The site on archease, a bacterial protein, poses a problem of mixed chemistry. Aromatic and aliphatic side chains lie among charged groups and loops with exposed backbone, so a binder has to cover greasy surface without stranding polar atoms that would otherwise bond to water. The binder here is a nanobody, with three variable loops (CDR1, CDR2 and CDR3) on a supporting framework. All the structures and effects described come from computation, and none has been checked by experiment.

Target sequence: MKKFETLDISGDVGLKVWAQELGELFENAALGMFELITNTDAVSEKEEKEIAIEASDNDSLLVRWLNELIFYFDTYGFIGKRFNVNIEDKKLKAKVFGATFDPESNESRLLVKAATYHMLSLKKTDSLWEATVIFDI

Starting nanobody: QVQLQESGGGLVQAGGSLRLSCAASGSISSILYIGWYRQAPGKEREFVAAIFPGDNTTYRDSVKGRFTISRDNAKNTVYLQMNSLKPEDTAVYYCAAVRRGSSLRPDYWGQGTQVTVSS

Residues are numbered sequentially along each chain, not by an antibody convention. Each step makes one or more replacements in the running best, which at first is the starting nanobody.

## Step 1: S103K+R105H

Both positions lie in CDR3, where S103 grazes target L111 and R105 grazes target S108. The pair is predicted to be harmless but no help, and the running best stays as it is.

K103 brushes target R109 and L111, H105 remains at the edge of target S108, and the backbone of binder L104 gains a hydrogen bond to that serine. Both new side chains seem too peripheral to matter much.

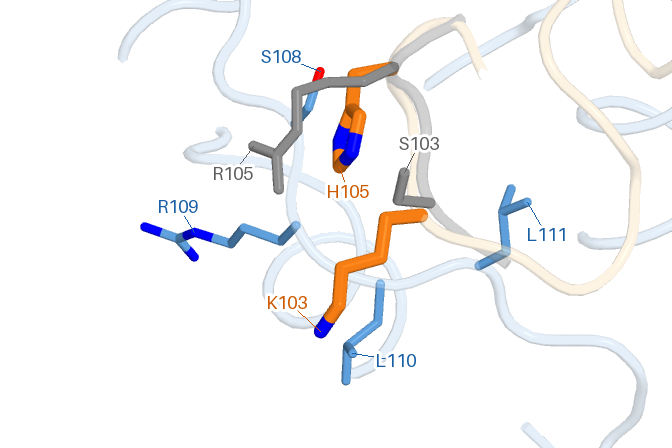
S103K+R105H beside target S108, R109, L110 and L111, with old side chains in gray, new ones in orange and target residues in blue. The close-ups each come from a single predicted structure, whose polar contacts are dashed; some don't hold up in repeat predictions, and the text doesn't count them.

## Step 2: S103V

The same serine, in light contact with target L111, now becomes valine on its own. Predicted affinity is essentially unchanged, so serine stays.

V103 only skims target R109 and L111. The backbone of binder L104 gains hydrogen bonds to target S108 and the backbone of target R109, a reminder that extra modelled bonds need not bring a net benefit.

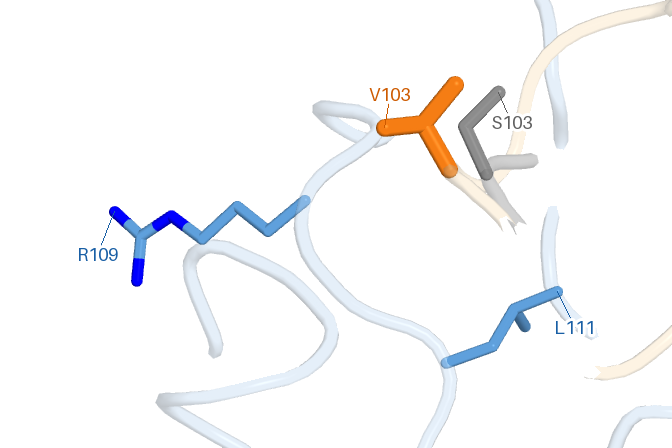
S103V with target R109 and L111.

## Step 3: L32P+G101M

L32 in CDR1 rests against target F73, D74 and L111, while G101 in CDR3 just reaches that same leucine. Together the replacements are computed to be unfavorable, and they are dropped.

The variant has no reliable placement on the target. Proline may sacrifice leucine's packing, or methionine may restrict a loop that needs glycine's flexibility, but the two effects cannot be separated.

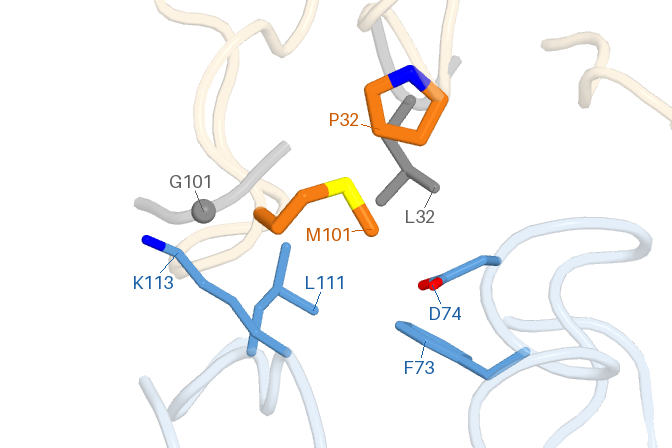
L32P+G101M with target F73, D74, L111 and K113.

## Step 4: T57Y

T57 in CDR2 makes only marginal contact with target T100. With tyrosine here, predicted affinity decreases, and threonine is retained.

The modelled arrangement is uncertain, so contacts cannot explain the loss. One possibility is that the β-branched threonine helps support the shape of CDR2.

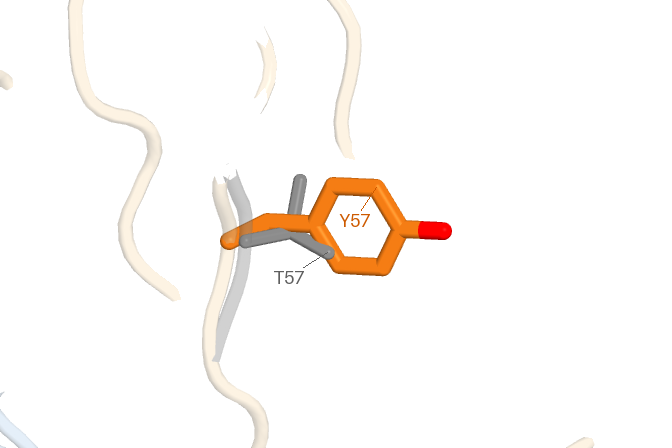
T57Y, with no target residue near enough to be drawn.

## Step 5: F52W

F52 in CDR2 lies against target Y76, G77, T100 and F101. Tryptophan is predicted to stabilize the complex, and F52W enters the running best.

W52 keeps target Y76, G77 and F101 as partners and trades T100 for F73, while binder P53 settles against target T75. The larger indole ring probably spans this aromatic patch more fully than a phenyl ring does.

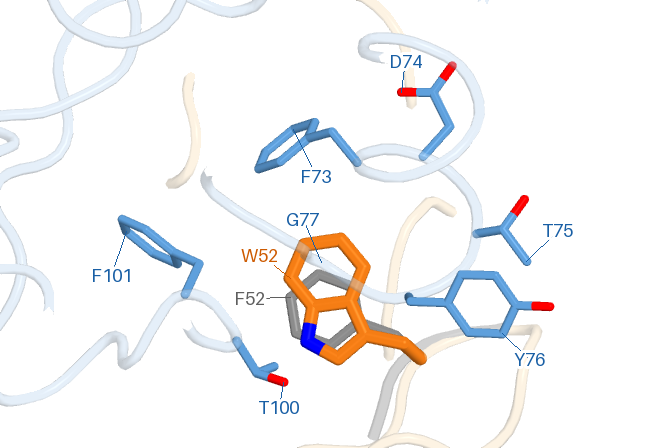
F52W among target F73, Y76, G77, T100 and F101.

## Step 6: P53E+T58Y

In CDR2, P53 sits on target T75, and T58 hydrogen-bonds to the backbone of target F101 while touching target D102 and P103. The result is a large predicted loss, and neither replacement is kept.

No dependable structure of the complex emerges. Glutamate may loosen a turn that proline holds rigid, and tyrosine may be too bulky for threonine's space. Either or both could be responsible.

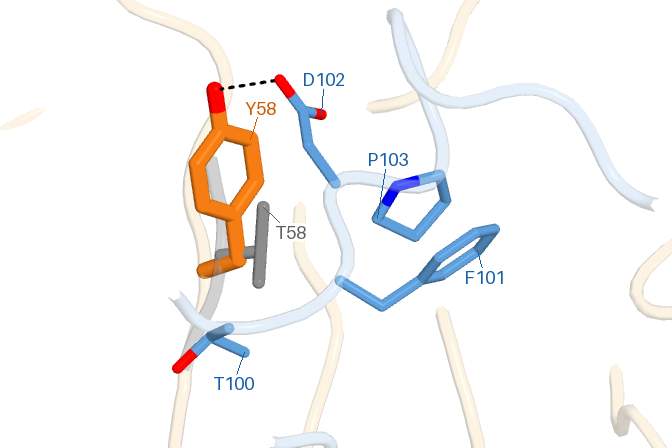
The T58Y replacement with target T100, F101, D102 and P103.

## Step 7: L104Y

L104 in CDR3 nestles among target F73, F101, S108 and L111. Tyrosine is predicted to be harmful, so leucine remains.

Y104 retains all those partners and adds target I37, R109 and L110, so a shortage of contacts is not the explanation. The rigid ring may crowd the site, or its hydroxyl may lose water without finding a good partner.

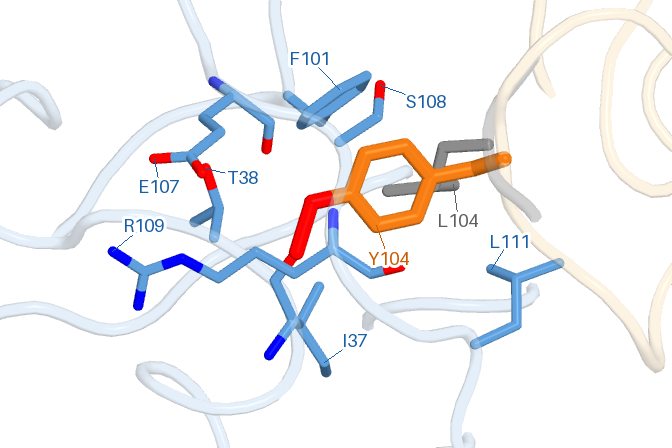
L104Y surrounded by target I37, F101, S108, R109 and L111.

## Step 8: W52V

Binder W52, which covers target F73, Y76, G77 and F101, is exchanged for valine. Predicted affinity falls sharply, and the running best keeps tryptophan.

The nanobody can no longer be positioned with confidence. Valine is hydrophobic, but it is presumably too short to substitute for a broad, flat ring.

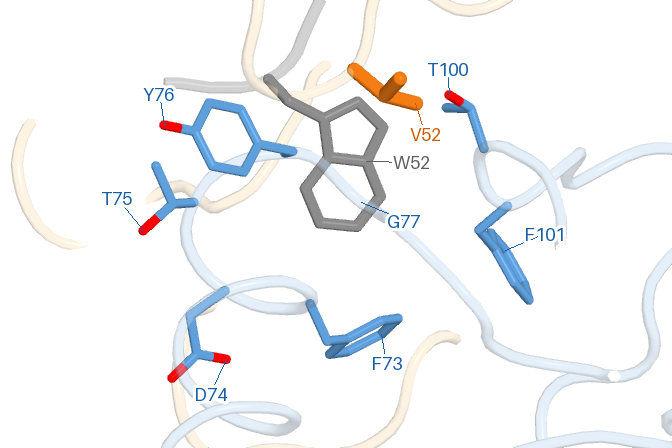
W52V with target F73, Y76, G77 and F101.

## Step 9: W52N

Asparagine now replaces the same tryptophan on the patch around target F73, Y76 and F101. This is computed to be strongly unfavorable and is discarded.

Again the binding geometry is unresolved. A small amide would probably cover little of the patch and would be costly to remove from water.

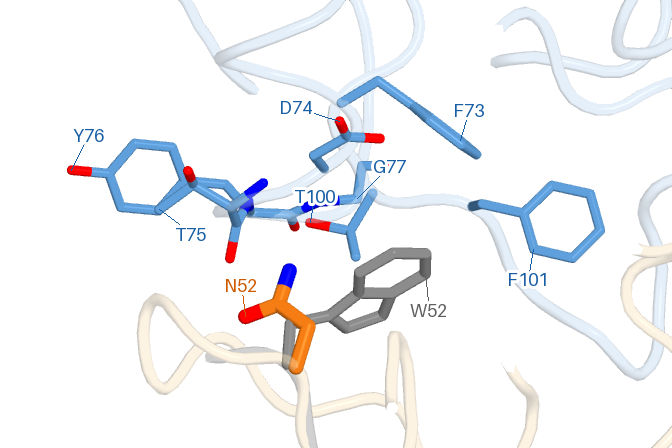
W52N laid onto the earlier design's pose, with target F73, Y76, G77 and F101.

## Step 10: N56H

N56 in CDR2 leans on target Y76 and hydrogen-bonds both to its backbone and to target T100. Histidine is predicted to destabilize the complex greatly, so asparagine stays.

H56 makes the same kinds of contact, although binder P53 loses its packing against target T75. That hardly accounts for so large an effect. Perhaps the ring preserves the bonds only at the price of a strained loop.

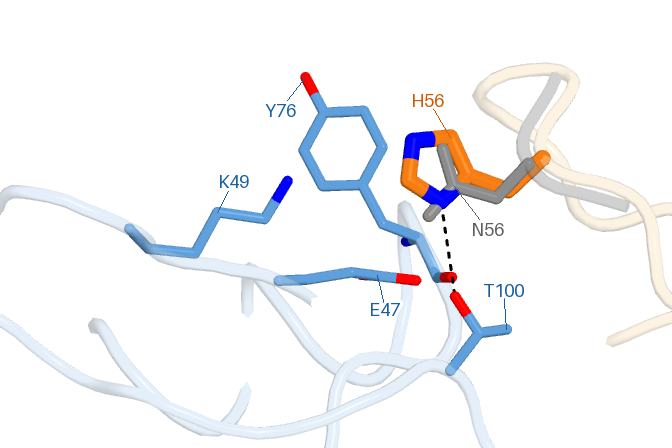
N56H near target E47, K49, Y76 and T100.

## Step 11: N56R+R100S

Binder N56 bridges target Y76 and T100, while R100 in CDR3 only grazes target D74 in the running best. Replacing both brings a large predicted loss, and the pair is set aside.

R56 forms a salt bridge with target E47 and still contacts target Y76 and T100, but the bond to the tyrosine's backbone is gone. S100 brushes target L111. Binder P53 leaves target T75, and binder K64 is no longer near the like-charged target K46. These apparent electrostatic benefits may be outweighed by a poorer CDR2 fit, though R100S could also contribute.

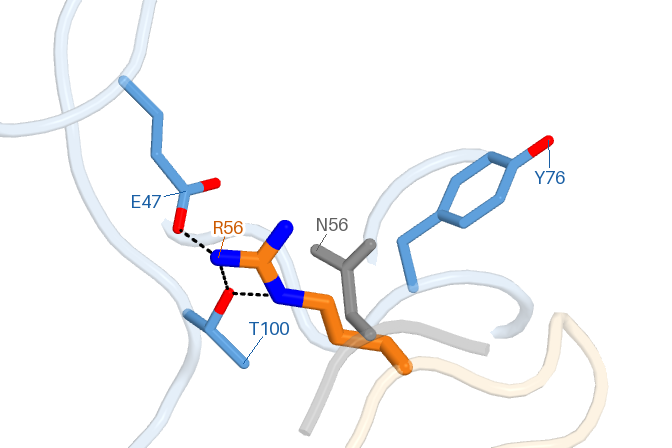
The N56R replacement with target E47, Y76 and T100.

## Step 12: G54V

G54 in CDR2 shares a backbone-to-backbone hydrogen bond with target T75. Valine is predicted to be very harmful and is not carried forward.

V54 presses against target T75 and Y76, and the hydrogen bond disappears. Having no side chain, glycine probably allows a close approach or a backbone conformation that valine cannot match.

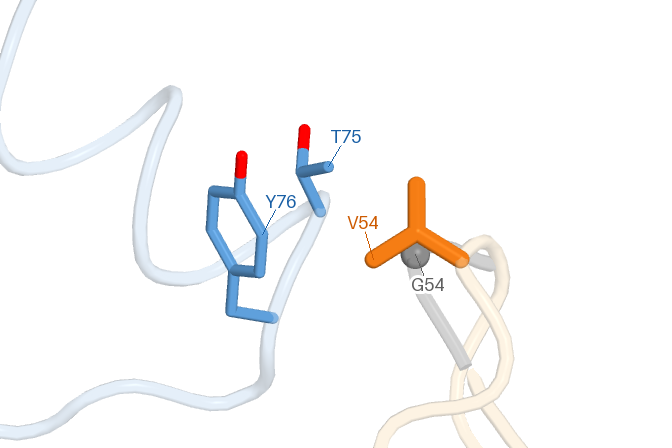
G54V beside target T75 and Y76.

## Step 13: T58V+S103Y

Binder T58 bonds to the backbone of target F101 and contacts target D102 and P103, while binder S103 skims target L111. Predicted affinity increases, and both replacements join F52W in the running best.

V58 keeps only the packing with target D102, and binder Y33 eases away from target P103. Y103 lies against target L110, and the backbone of binder L104 bonds to target S108 and R109. Those bonds appear without benefit in step 2, so the tyrosine's packing is a plausible source of the gain, but neither replacement is tested alone.

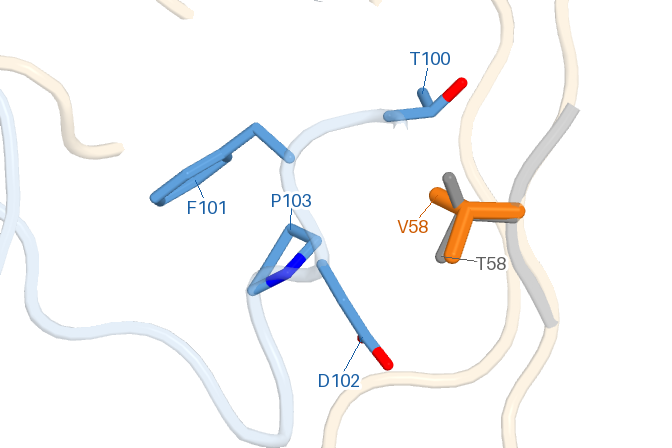
The T58V replacement with target T100, F101, D102 and P103.

## Step 14: Y33L

Y33 in CDR1 now has only glancing contact with target F101 and P103. Leucine is computed to be unfavorable, leaving the running best unchanged.

L33 has no persistent contact with the target. The tyrosine's light touch may be worth more than it appears, or its ring may brace neighboring binder residues.

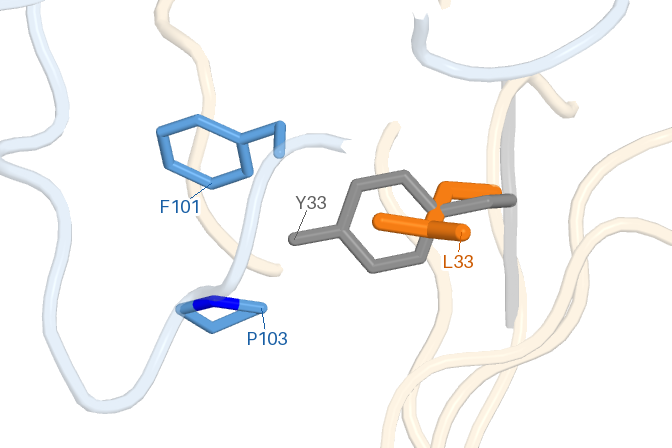
Y33L with target F101 and P103.

## Step 15: V98L

V98 in CDR3 only just reaches target L111. Leucine gives a predicted gain, and V98L is added to the running best.

L98 packs against that target leucine. The longer side chain probably closes a small gap between nonpolar surfaces without burying any polar group.

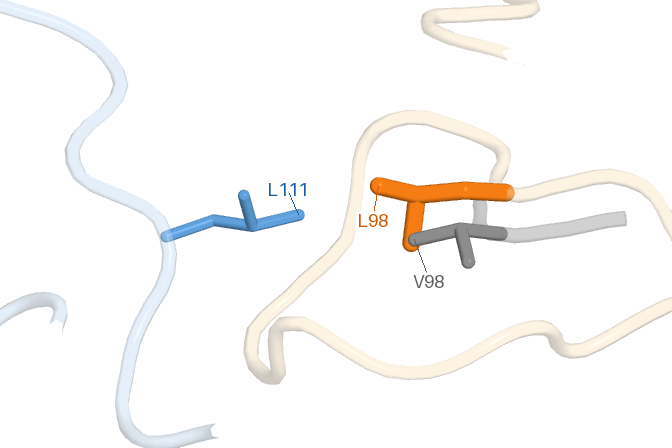
V98L next to target L111.

## Step 16: N56H

Histidine is tried in the updated running best, where binder N56 still bonds to target T100 and the backbone of target Y76. Predicted affinity again drops steeply, and asparagine is retained.

H56 hydrogen-bonds to target E47 and T100 and rests on target Y76 and T100, but loses the backbone bond. Since histidine also fares badly with that bond intact in step 10, asparagine's compact size and geometry are the likelier common explanation.

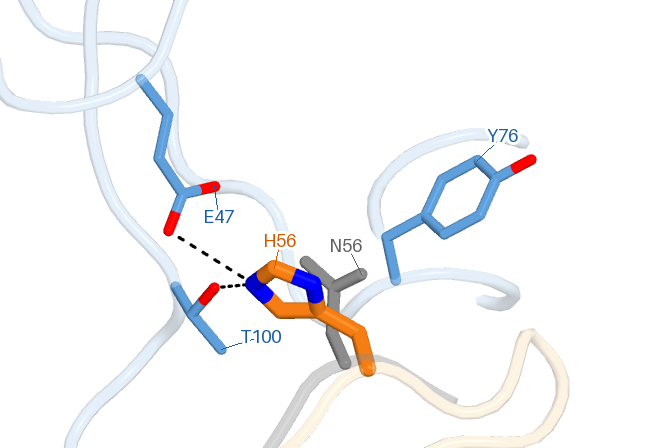
N56H with target E47, Y76 and T100.

## Step 17: W52F

Binder W52, still against target F73, Y76, G77 and F101, returns to the original phenylalanine. The reversal is predicted to destabilize the complex greatly, so tryptophan stays.

F52 touches target Y76, G77 and T100 but misses both phenylalanines. Binder L32 shifts from target L111 to F73, while binder Y33 and F47 gain packing with target P103 and E104, respectively. Binder P53 loses target T75, and binder R100 loses its bond to the backbone of target V112. Such scattered changes suggest that tryptophan helps set how the whole nanobody sits.

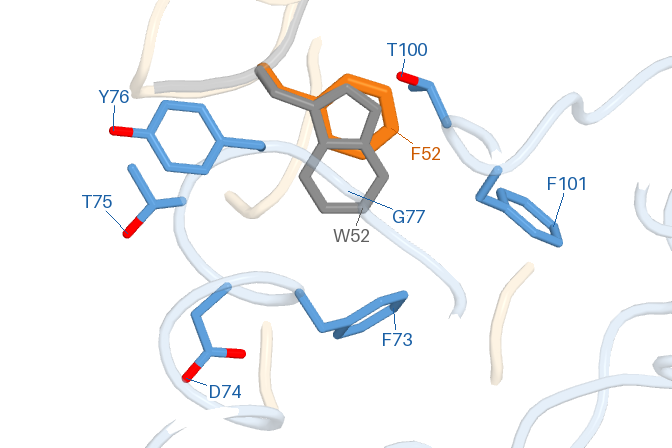
W52F among target F73, Y76, G77, T100 and F101.

## What this target wants from a binder

The overall best design carries F52W+T58V+V98L+S103Y. Its interface is modelled with confidence, and it shows a large predicted gain over the start.

Final nanobody: QVQLQESGGGLVQAGGSLRLSCAASGSISSILYIGWYRQAPGKEREFVAAIWPGDNTVYRDSVKGRFTISRDNAKNTVYLQMNSLKPEDTAVYYCAALRRGSYLRPDYWGQGTQVTVSS

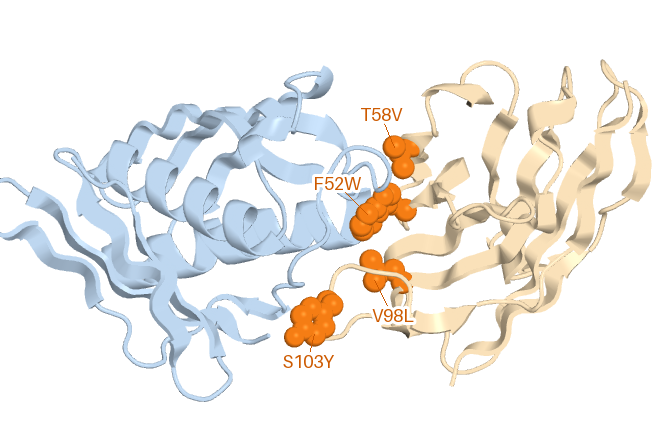
The whole final complex, with the target in pale blue, the binder in pale orange and side chains that differ from the start as orange spheres.

The predictions favor a broad aromatic side chain at binder position 52, where tryptophan covers target F73, Y76, G77 and F101 and outperforms phenylalanine, valine and asparagine. Around it they favor a compact CDR2, with P53 against target T75, G54 bonded to that residue's backbone, and N56 linking target Y76 and T100.

A second hydrophobic cluster gathers binder L32, L98 and L104 around target L111. Leucine is preferred to valine at 98 and to tyrosine at 104. Binder Y103, on target L110, and V58, on target D102, are favored as a pair. Polar contacts complete the modelled interface, including CDR3 backbone hydrogen bonds and salt bridges from binder R100 to target D74 and binder R60 to target E104, though no step isolates their value.

The predictions argue against shrinking position 52, putting bulkier residues at 54, 56 or 57, and exchanging Y33 for leucine. Added size is favored where it appears to fill space against nonpolar surface, but a longer list of contacts does not by itself mean higher predicted affinity.